Side-chain swaps in a minibinder against a FeoA domain

The surface covered by the binder ran along the edge of a β-sheet, across part of its face and onto the neighboring helices, mixing nonpolar side chains with polar and charged ones. It belonged to a FeoA domain-containing protein from the Terrabacteria group.

Target sequence: MTLDSANKGQKIEIINIPDANIRVQAIRLGIYEGSKLICSEKLPAGPVILQNRMQEIAIGRNLARKIKVKLV

Starting minibinder, 88 residues: QVVDFNFKGLILERIERDGDILTLVFSVVEDGEEKKLIVTLDVDIGIAMIRRENSPSKRIFVEVDENGRLVATDPDGEPSTIPYDLNQ

Modelled complex:
Amino acid sequence: MTLDSANKGQKIEIINIPDANIRVQAIRLGIYEGSKLICSEKLPAGPVILQNRMQEIAIGRNLARKIKVKLV
Amino acid sequence: QVVDFNFKGLILERIERDGDILTLVFSVVEDGEEKKLIVTLDVDIGIAMIRRENSPSKRIFVEVDENGRLVATDPDGEPSTIPYDLNQ
């Protein structure tokens, strides 16, 4: 499934980030293939919000449509 | 750039930019204490990291919309445009 299809409360694992430049830049923001996060919010017209312990991460919907995830 | 922006009591204290990384510092007073939300946004890839100082209860999310505008939002409200020019 793609990240934009995740719903609030679901735990997901990042499977694939489609662009090598995006993959490299996303690492410093806590997003990488194999990372596990909880979808804490899904805003109707806004970003997908992921949570990793004490930190929230907002991913724009255009990118979220391209990121492959699985439920864990 | 000097930017006046208030989102539901979160006052935009400062914006700093280093290449593609934009850091937005929001401040609020809750229970008589100053609290902060620090947003680090990569404007190229559209991912933001939100860090909290002193456990603020308010929530804010920042993104670049499809028109290239810097936008603040939260779970309860409509998006609000932050008046900062990303194309300078």

All structures and outcomes described here were predicted by computer, and none was measured. In the starting model, the binder's fifth strand lay alongside the target's sheet, with binder Gly46, Ala48 and Ile50 making backbone hydrogen bonds to target Gly60, Ala58 and Glu56, respectively. Each candidate was made from the parent sequence, meaning the best design up to that point, and compared with it. Swaps were carried forward only when the candidate ranked better.

1. Asp42Asn/Thr73Ser ranked better than the starting design and became the parent sequence. On the binder's fourth strand, Asp42 had only grazed target Gln25 and Leu29, whereas Asn42, whose amide can both donate and accept, formed a hydrogen bond to Gln25. On the seventh strand, Thr73 had rested against target Leu43, while the smaller serine merely brushed Leu43 and Pro47. Because the swaps came together, neither could be given the credit.

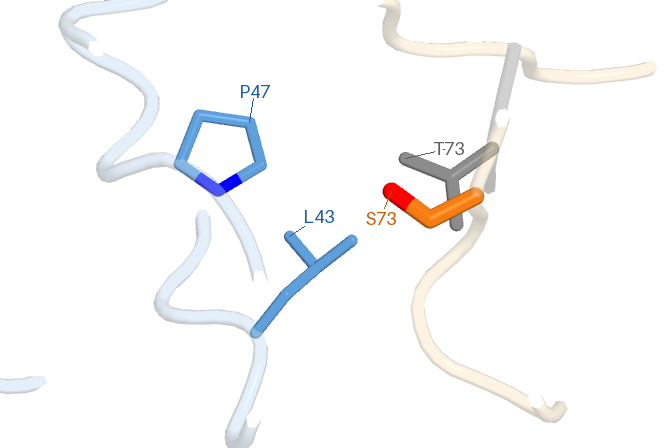
Binder Thr73Ser, with the old side chain in gray, the new one in orange, and target Leu43 and Pro47 in blue. The close-ups each come from a single predicted structure, whose polar contacts are dashed; the text goes by what most predictions agree on, which may be fewer bonds.

2. With Ser73Ile, computed binding went down. Isoleucine restored close contact with target Leu43, ordinarily a favorable nonpolar pairing, and binder Phe61 gained contact with target Glu56. However, binder Glu66 lost its salt bridge to target Arg65. The branched side chain may have shifted the binder enough to cost more elsewhere than it gained locally. Ser73 stayed.

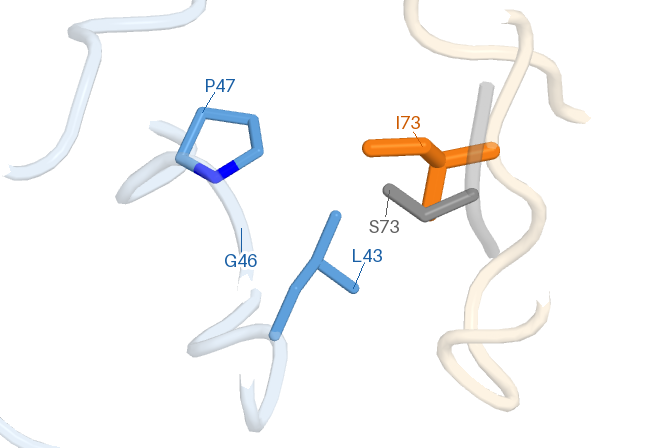
Binder Ser73Ile beside target Leu43, Gly46 and Pro47.

3. Ala48Tyr/Pro75Glu scored far below the parent sequence. Ala48 had sat in the middle of the paired strand, bonded to the backbone of target Ala58, and Pro75, in a loop, had lain against target Glu41. The candidate could not be placed reliably on the target, so its contacts were unknown. Crowding by the tyrosine ring and repulsion between the glutamates were both plausible causes.

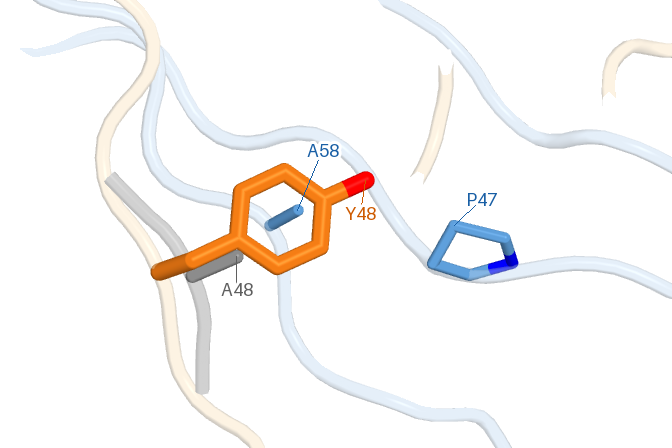
Binder Ala48Tyr with target Pro47 and Ala58.

4. Ala48His ranked far lower, again without a dependable model of the complex. This time a change at position 48 was sufficient by itself. The likely inference was that a ring could not fit where alanine's methyl group had allowed close pairing with target Ala58.

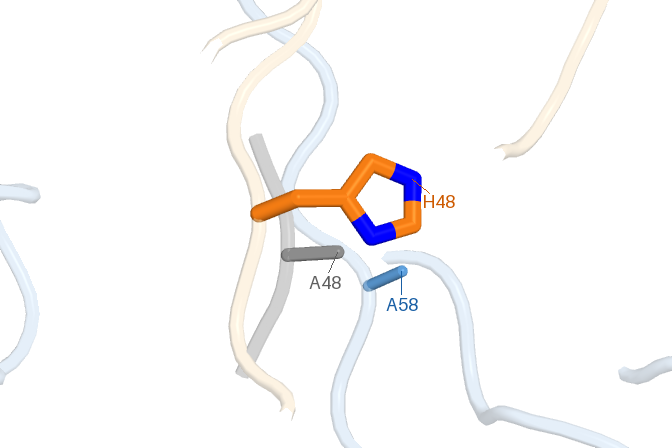
Binder Ala48His next to target Ala58.

5. Gly46Asn raised predicted affinity and was carried forward. Like glycine, asparagine made the backbone hydrogen bond to target Gly60 at the start of the binder's fifth strand. It also settled against Gly60 and hydrogen-bonded to target Asn62 in the adjoining helix. A short polar side chain thus appeared to suit a site where glycine had offered only backbone.

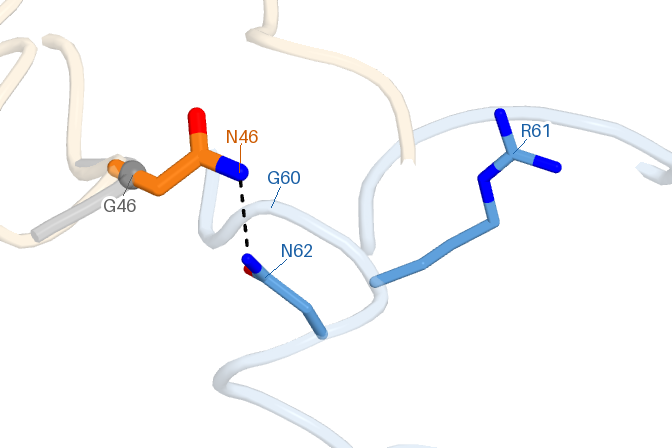
Binder Gly46Asn with target Gly60, Arg61 and Asn62.

6. Ile45Phe/Arg59Lys ranked about level with the parent sequence, and neither loop swap was kept. Phe45 retained isoleucine's contacts with target Ile22 and Gln25 and reached Asn21 as well. Lys59 preserved arginine's salt bridge to target Glu41, but lost the one to Glu56 and came near the like charge of target Lys8. Binder Phe61 gained contact with Glu41, while binder Asn42 and Asp44 lost their hydrogen bonds to the target and binder Ile47 left target Leu29. Gains and losses may have canceled.

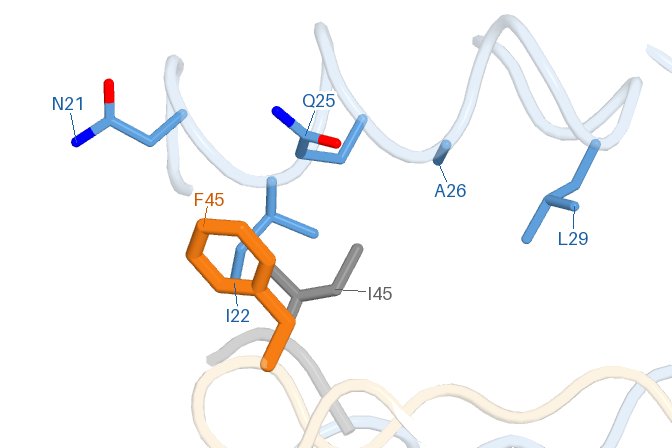
Binder Ile45Phe among target Asn21, Ile22, Gln25, Ala26 and Leu29.

7. Asn46Gly/Ser73Trp ranked worse. Tryptophan spread over target Leu43, Ala45, Gly46 and Pro47, a patch that serine had only skimmed, while glycine at binder position 46 gave up the hydrogen bond to target Asn62. Binder Arg52 also lost its salt bridge to target Glu56, and binder Glu63 lost its contact with target Gly46 and its bond to the backbone of Arg61. Either swap could have been responsible, and the broader packing did not secure a better result.

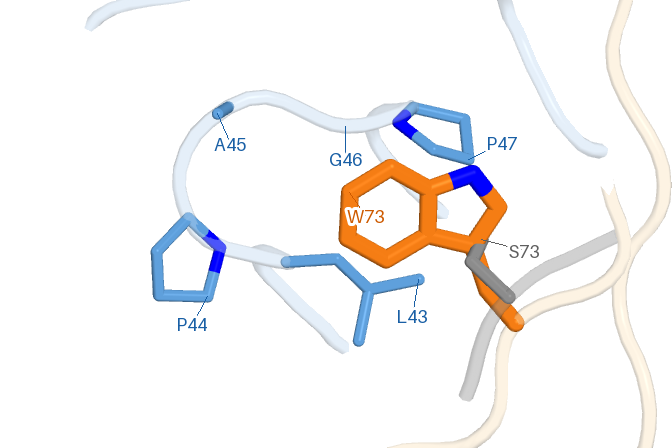
Binder Ser73Trp with the target segment from Leu43 to Pro47.

8. Gly77Glu left computed binding essentially unchanged. Neither glycine nor glutamate made lasting contact with the target from this binder loop, so the added charge probably faced solvent and had little influence on the interface.

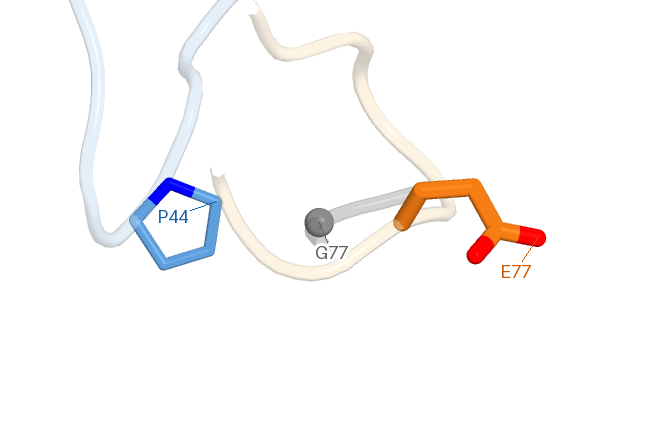
Binder Gly77Glu shown with target Pro44.

9. For Ala48Met, predicted affinity fell steeply. Methionine kept the backbone hydrogen bond to target Ala58 and added packing against that residue. Farther along the strand, however, binder Ile50 lost its backbone bond to target Glu56 and its packing against Glu56 and Ile57. The longer side chain seemed to wedge the strands apart, which agreed with the tyrosine and histidine candidates in suggesting very little room at position 48.

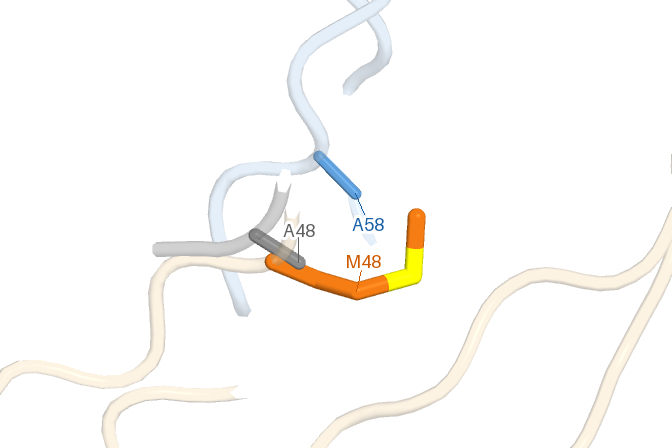
Binder Ala48Met beside target Ala58.

10. Asp44Asn scored about the same as the parent sequence. Aspartate had hydrogen-bonded from its loop to target Asn21, whereas asparagine made only glancing contact with target Gln25. Binder Asn46 also lost its packing against target Gly60 and its bond to Asn62, and binder Ile50 drew away from target Ile57. These losses did not explain the level result, and they cautioned against attributing the benefit of Asn46 to any particular contact.

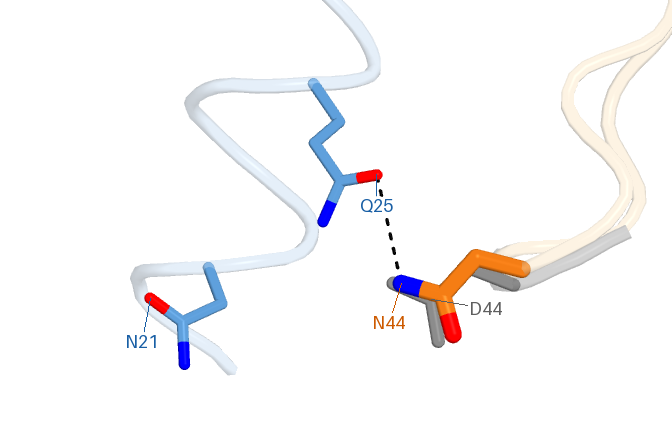
Binder Asp44Asn with target Asn21 and Gln25.

11. After Met49Tyr, the ranking held steady. Tyrosine lay against target Leu29 and Gln55 as methionine had, although binder Ile50 lost contact with target Ile57. Successive side chains on a strand point to opposite faces, which probably explained why position 49 accepted a large ring when position 48 did not.

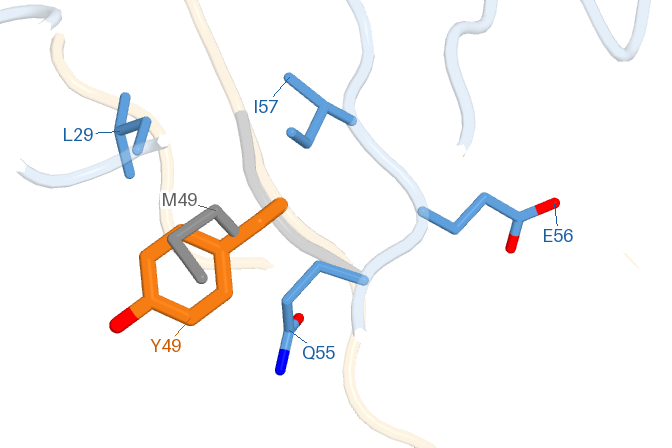
Binder Met49Tyr with target Leu29, Gln55, Glu56 and Ile57.

12. Asp44Glu made no appreciable difference to predicted affinity. The longer acid kept the hydrogen bond to target Asn21 and added another to Gln25. Polar groups at a surface must give up bonds with water to bond with each other, so the net gain may have been negligible. Asp44 remained in the parent sequence.

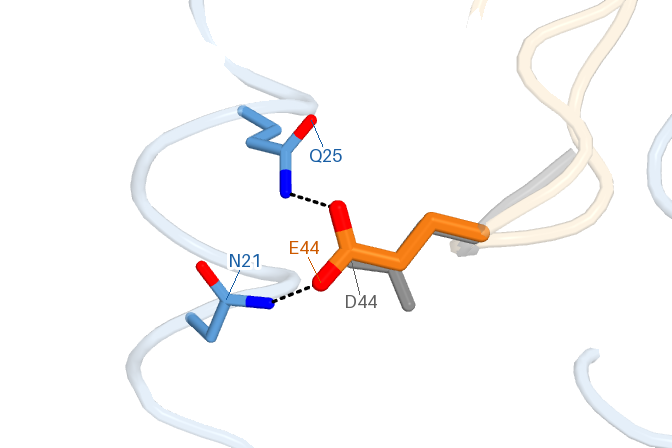
Binder Asp44Glu near target Asn21 and Gln25.

13. Pro75Leu ranked neither higher nor lower. Leucine maintained proline's contact with target Glu41 and extended to Leu43, while binder Phe61 gained contact with target Pro47. The extra nonpolar packing brought no evident benefit, for reasons the contacts did not reveal.

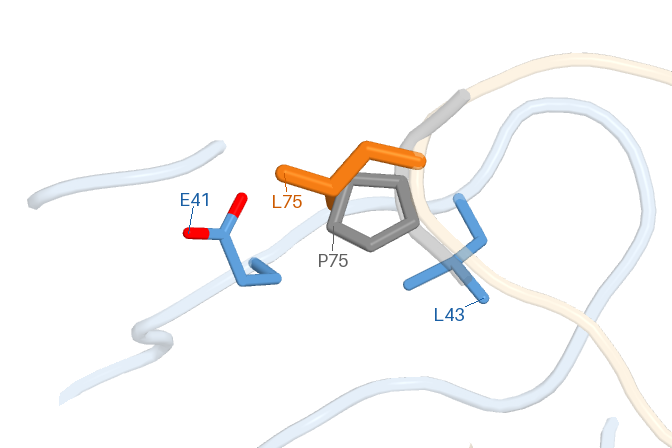
Binder Pro75Leu beside target Glu41 and Leu43.

14. With Met49Pro, computed binding went up, and this candidate became the parent sequence. Proline still lay against target Leu29 but no longer against Gln55, and binder Arg52 lost its salt bridge to target Glu56. The contacts therefore did not account for the improvement. Proline often disrupts strands, but an edge strand can accommodate it where the backbone NH is not needed for pairing. Its ring may have held the backbone between binder Ala48 and Ile50 in a shape suited to the target.

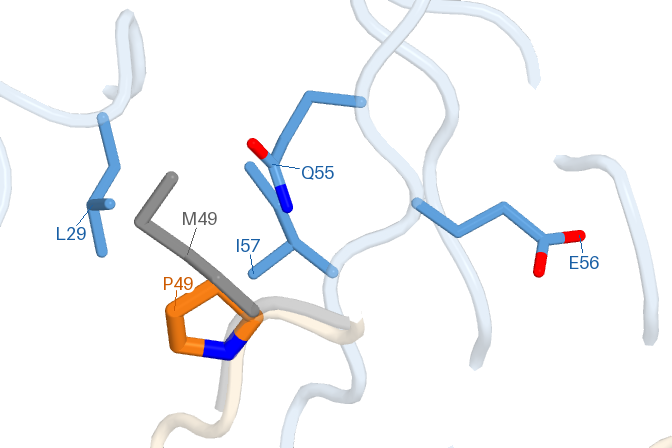
Binder Met49Pro with target Leu29, Gln55, Glu56 and Ile57.

15. Arg52Glu ranked far worse. In the parent sequence, this fifth-strand arginine had made only slight contact with target Glu56, yet with glutamate no trustworthy bound arrangement emerged. Since the salt bridge had already disappeared, a likelier cause was repulsion from a new negative charge near Glu56, though an effect on the binder's own fold could not be excluded.

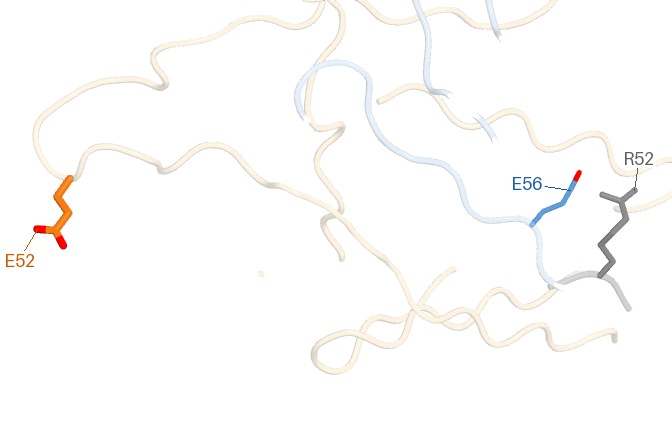
Binder Arg52Glu, overlaid on the pose of the parent sequence, with target Glu56.

16. Asn42Asp/Asp44Glu scored on a par with the parent sequence. Binder Asn42 and Asp44 had hydrogen-bonded to target Gln25 and Asn21, respectively, and neither replacement held a stable contact. Those bonds therefore appeared dispensable here, which also cast doubt on how much Asn42 had contributed to the first candidate.

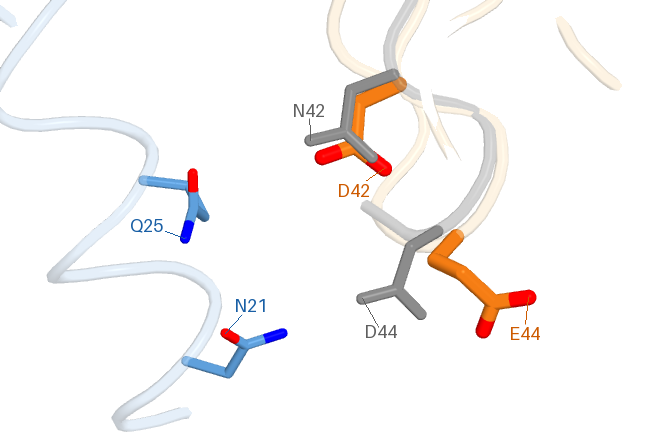
Binder Asn42Asp/Asp44Glu with target Asn21 and Gln25.

17. Phe61Asn sent predicted affinity sharply down. From the binder's sixth strand, the phenyl ring had covered target Leu43, Ile49 and Glu56, whereas asparagine reached only Leu43. Binder Glu63 also lost contact with target Gly46, and the return of the salt bridge from binder Arg52 to target Glu56 did not compensate. A small polar amide was presumably a poor cover for this largely nonpolar patch.

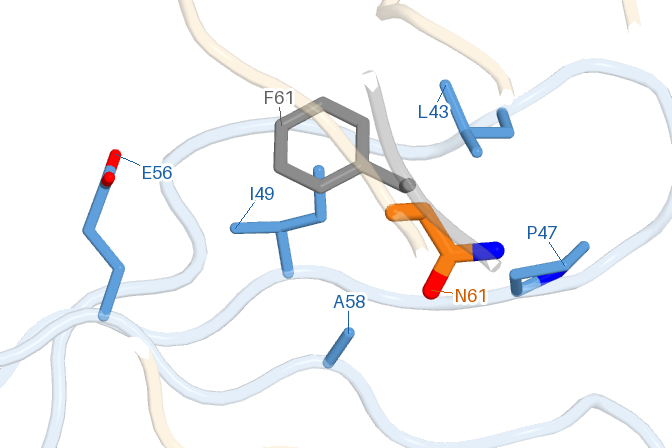
Binder Phe61Asn among target Leu43, Pro47, Ile49, Glu56 and Ala58.

The best design overall was candidate 14, which carried Asp42Asn/Gly46Asn/Met49Pro/Thr73Ser. It ranked far better than the starting design, and its interface was predicted with confidence.

Final sequence: QVVDFNFKGLILERIERDGDILTLVFSVVEDGEEKKLIVTLNVDINIAPIRRENSPSKRIFVEVDENGRLVASDPDGEPSTIPYDLNQ

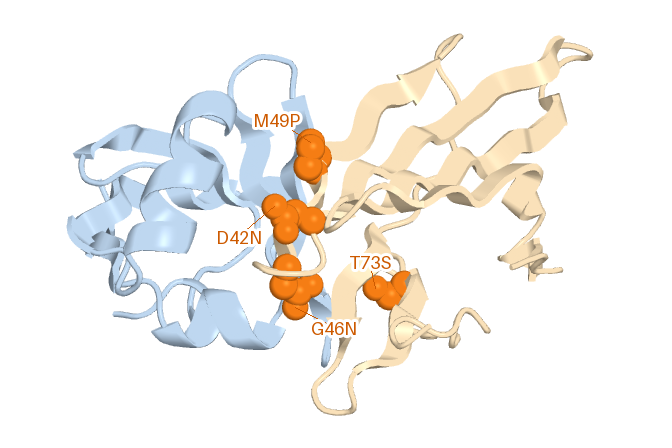
The whole final complex, with the target in pale blue, the binder in pale orange and the side chains that differ from the start as orange spheres.

For this target, the predictions favored a binder strand paired through positions 46, 48 and 50 with the backbone of target Gly60, Ala58 and Glu56. Along that strand they preferred asparagine to glycine at 46, the small alanine at 48, and proline to methionine or tyrosine at 49. Beside it they favored the aromatic ring of binder Phe61 over target Leu43 and Ile49. Binder Ile45 and Ile47 added nonpolar contact, the former with target Ile22 and the latter with Ile59 and Leu63, although Ile47 and Ile50 were never varied.

Around this core, the favored design matched charges, placing binder Arg52 near target Glu56, binder Arg59 against target Glu41 and Glu56, and binder Glu63 and Glu66 against target Arg61 and Arg65. Of these binder positions, only 52 was tested alone. The predictions weighed most heavily against bulk at binder position 48, an acid at 52 and a small polar residue at 61, and they also preferred serine to isoleucine at 73. Added contacts from binder loop positions 44, 45 and 75 brought no evident gain in computed binding.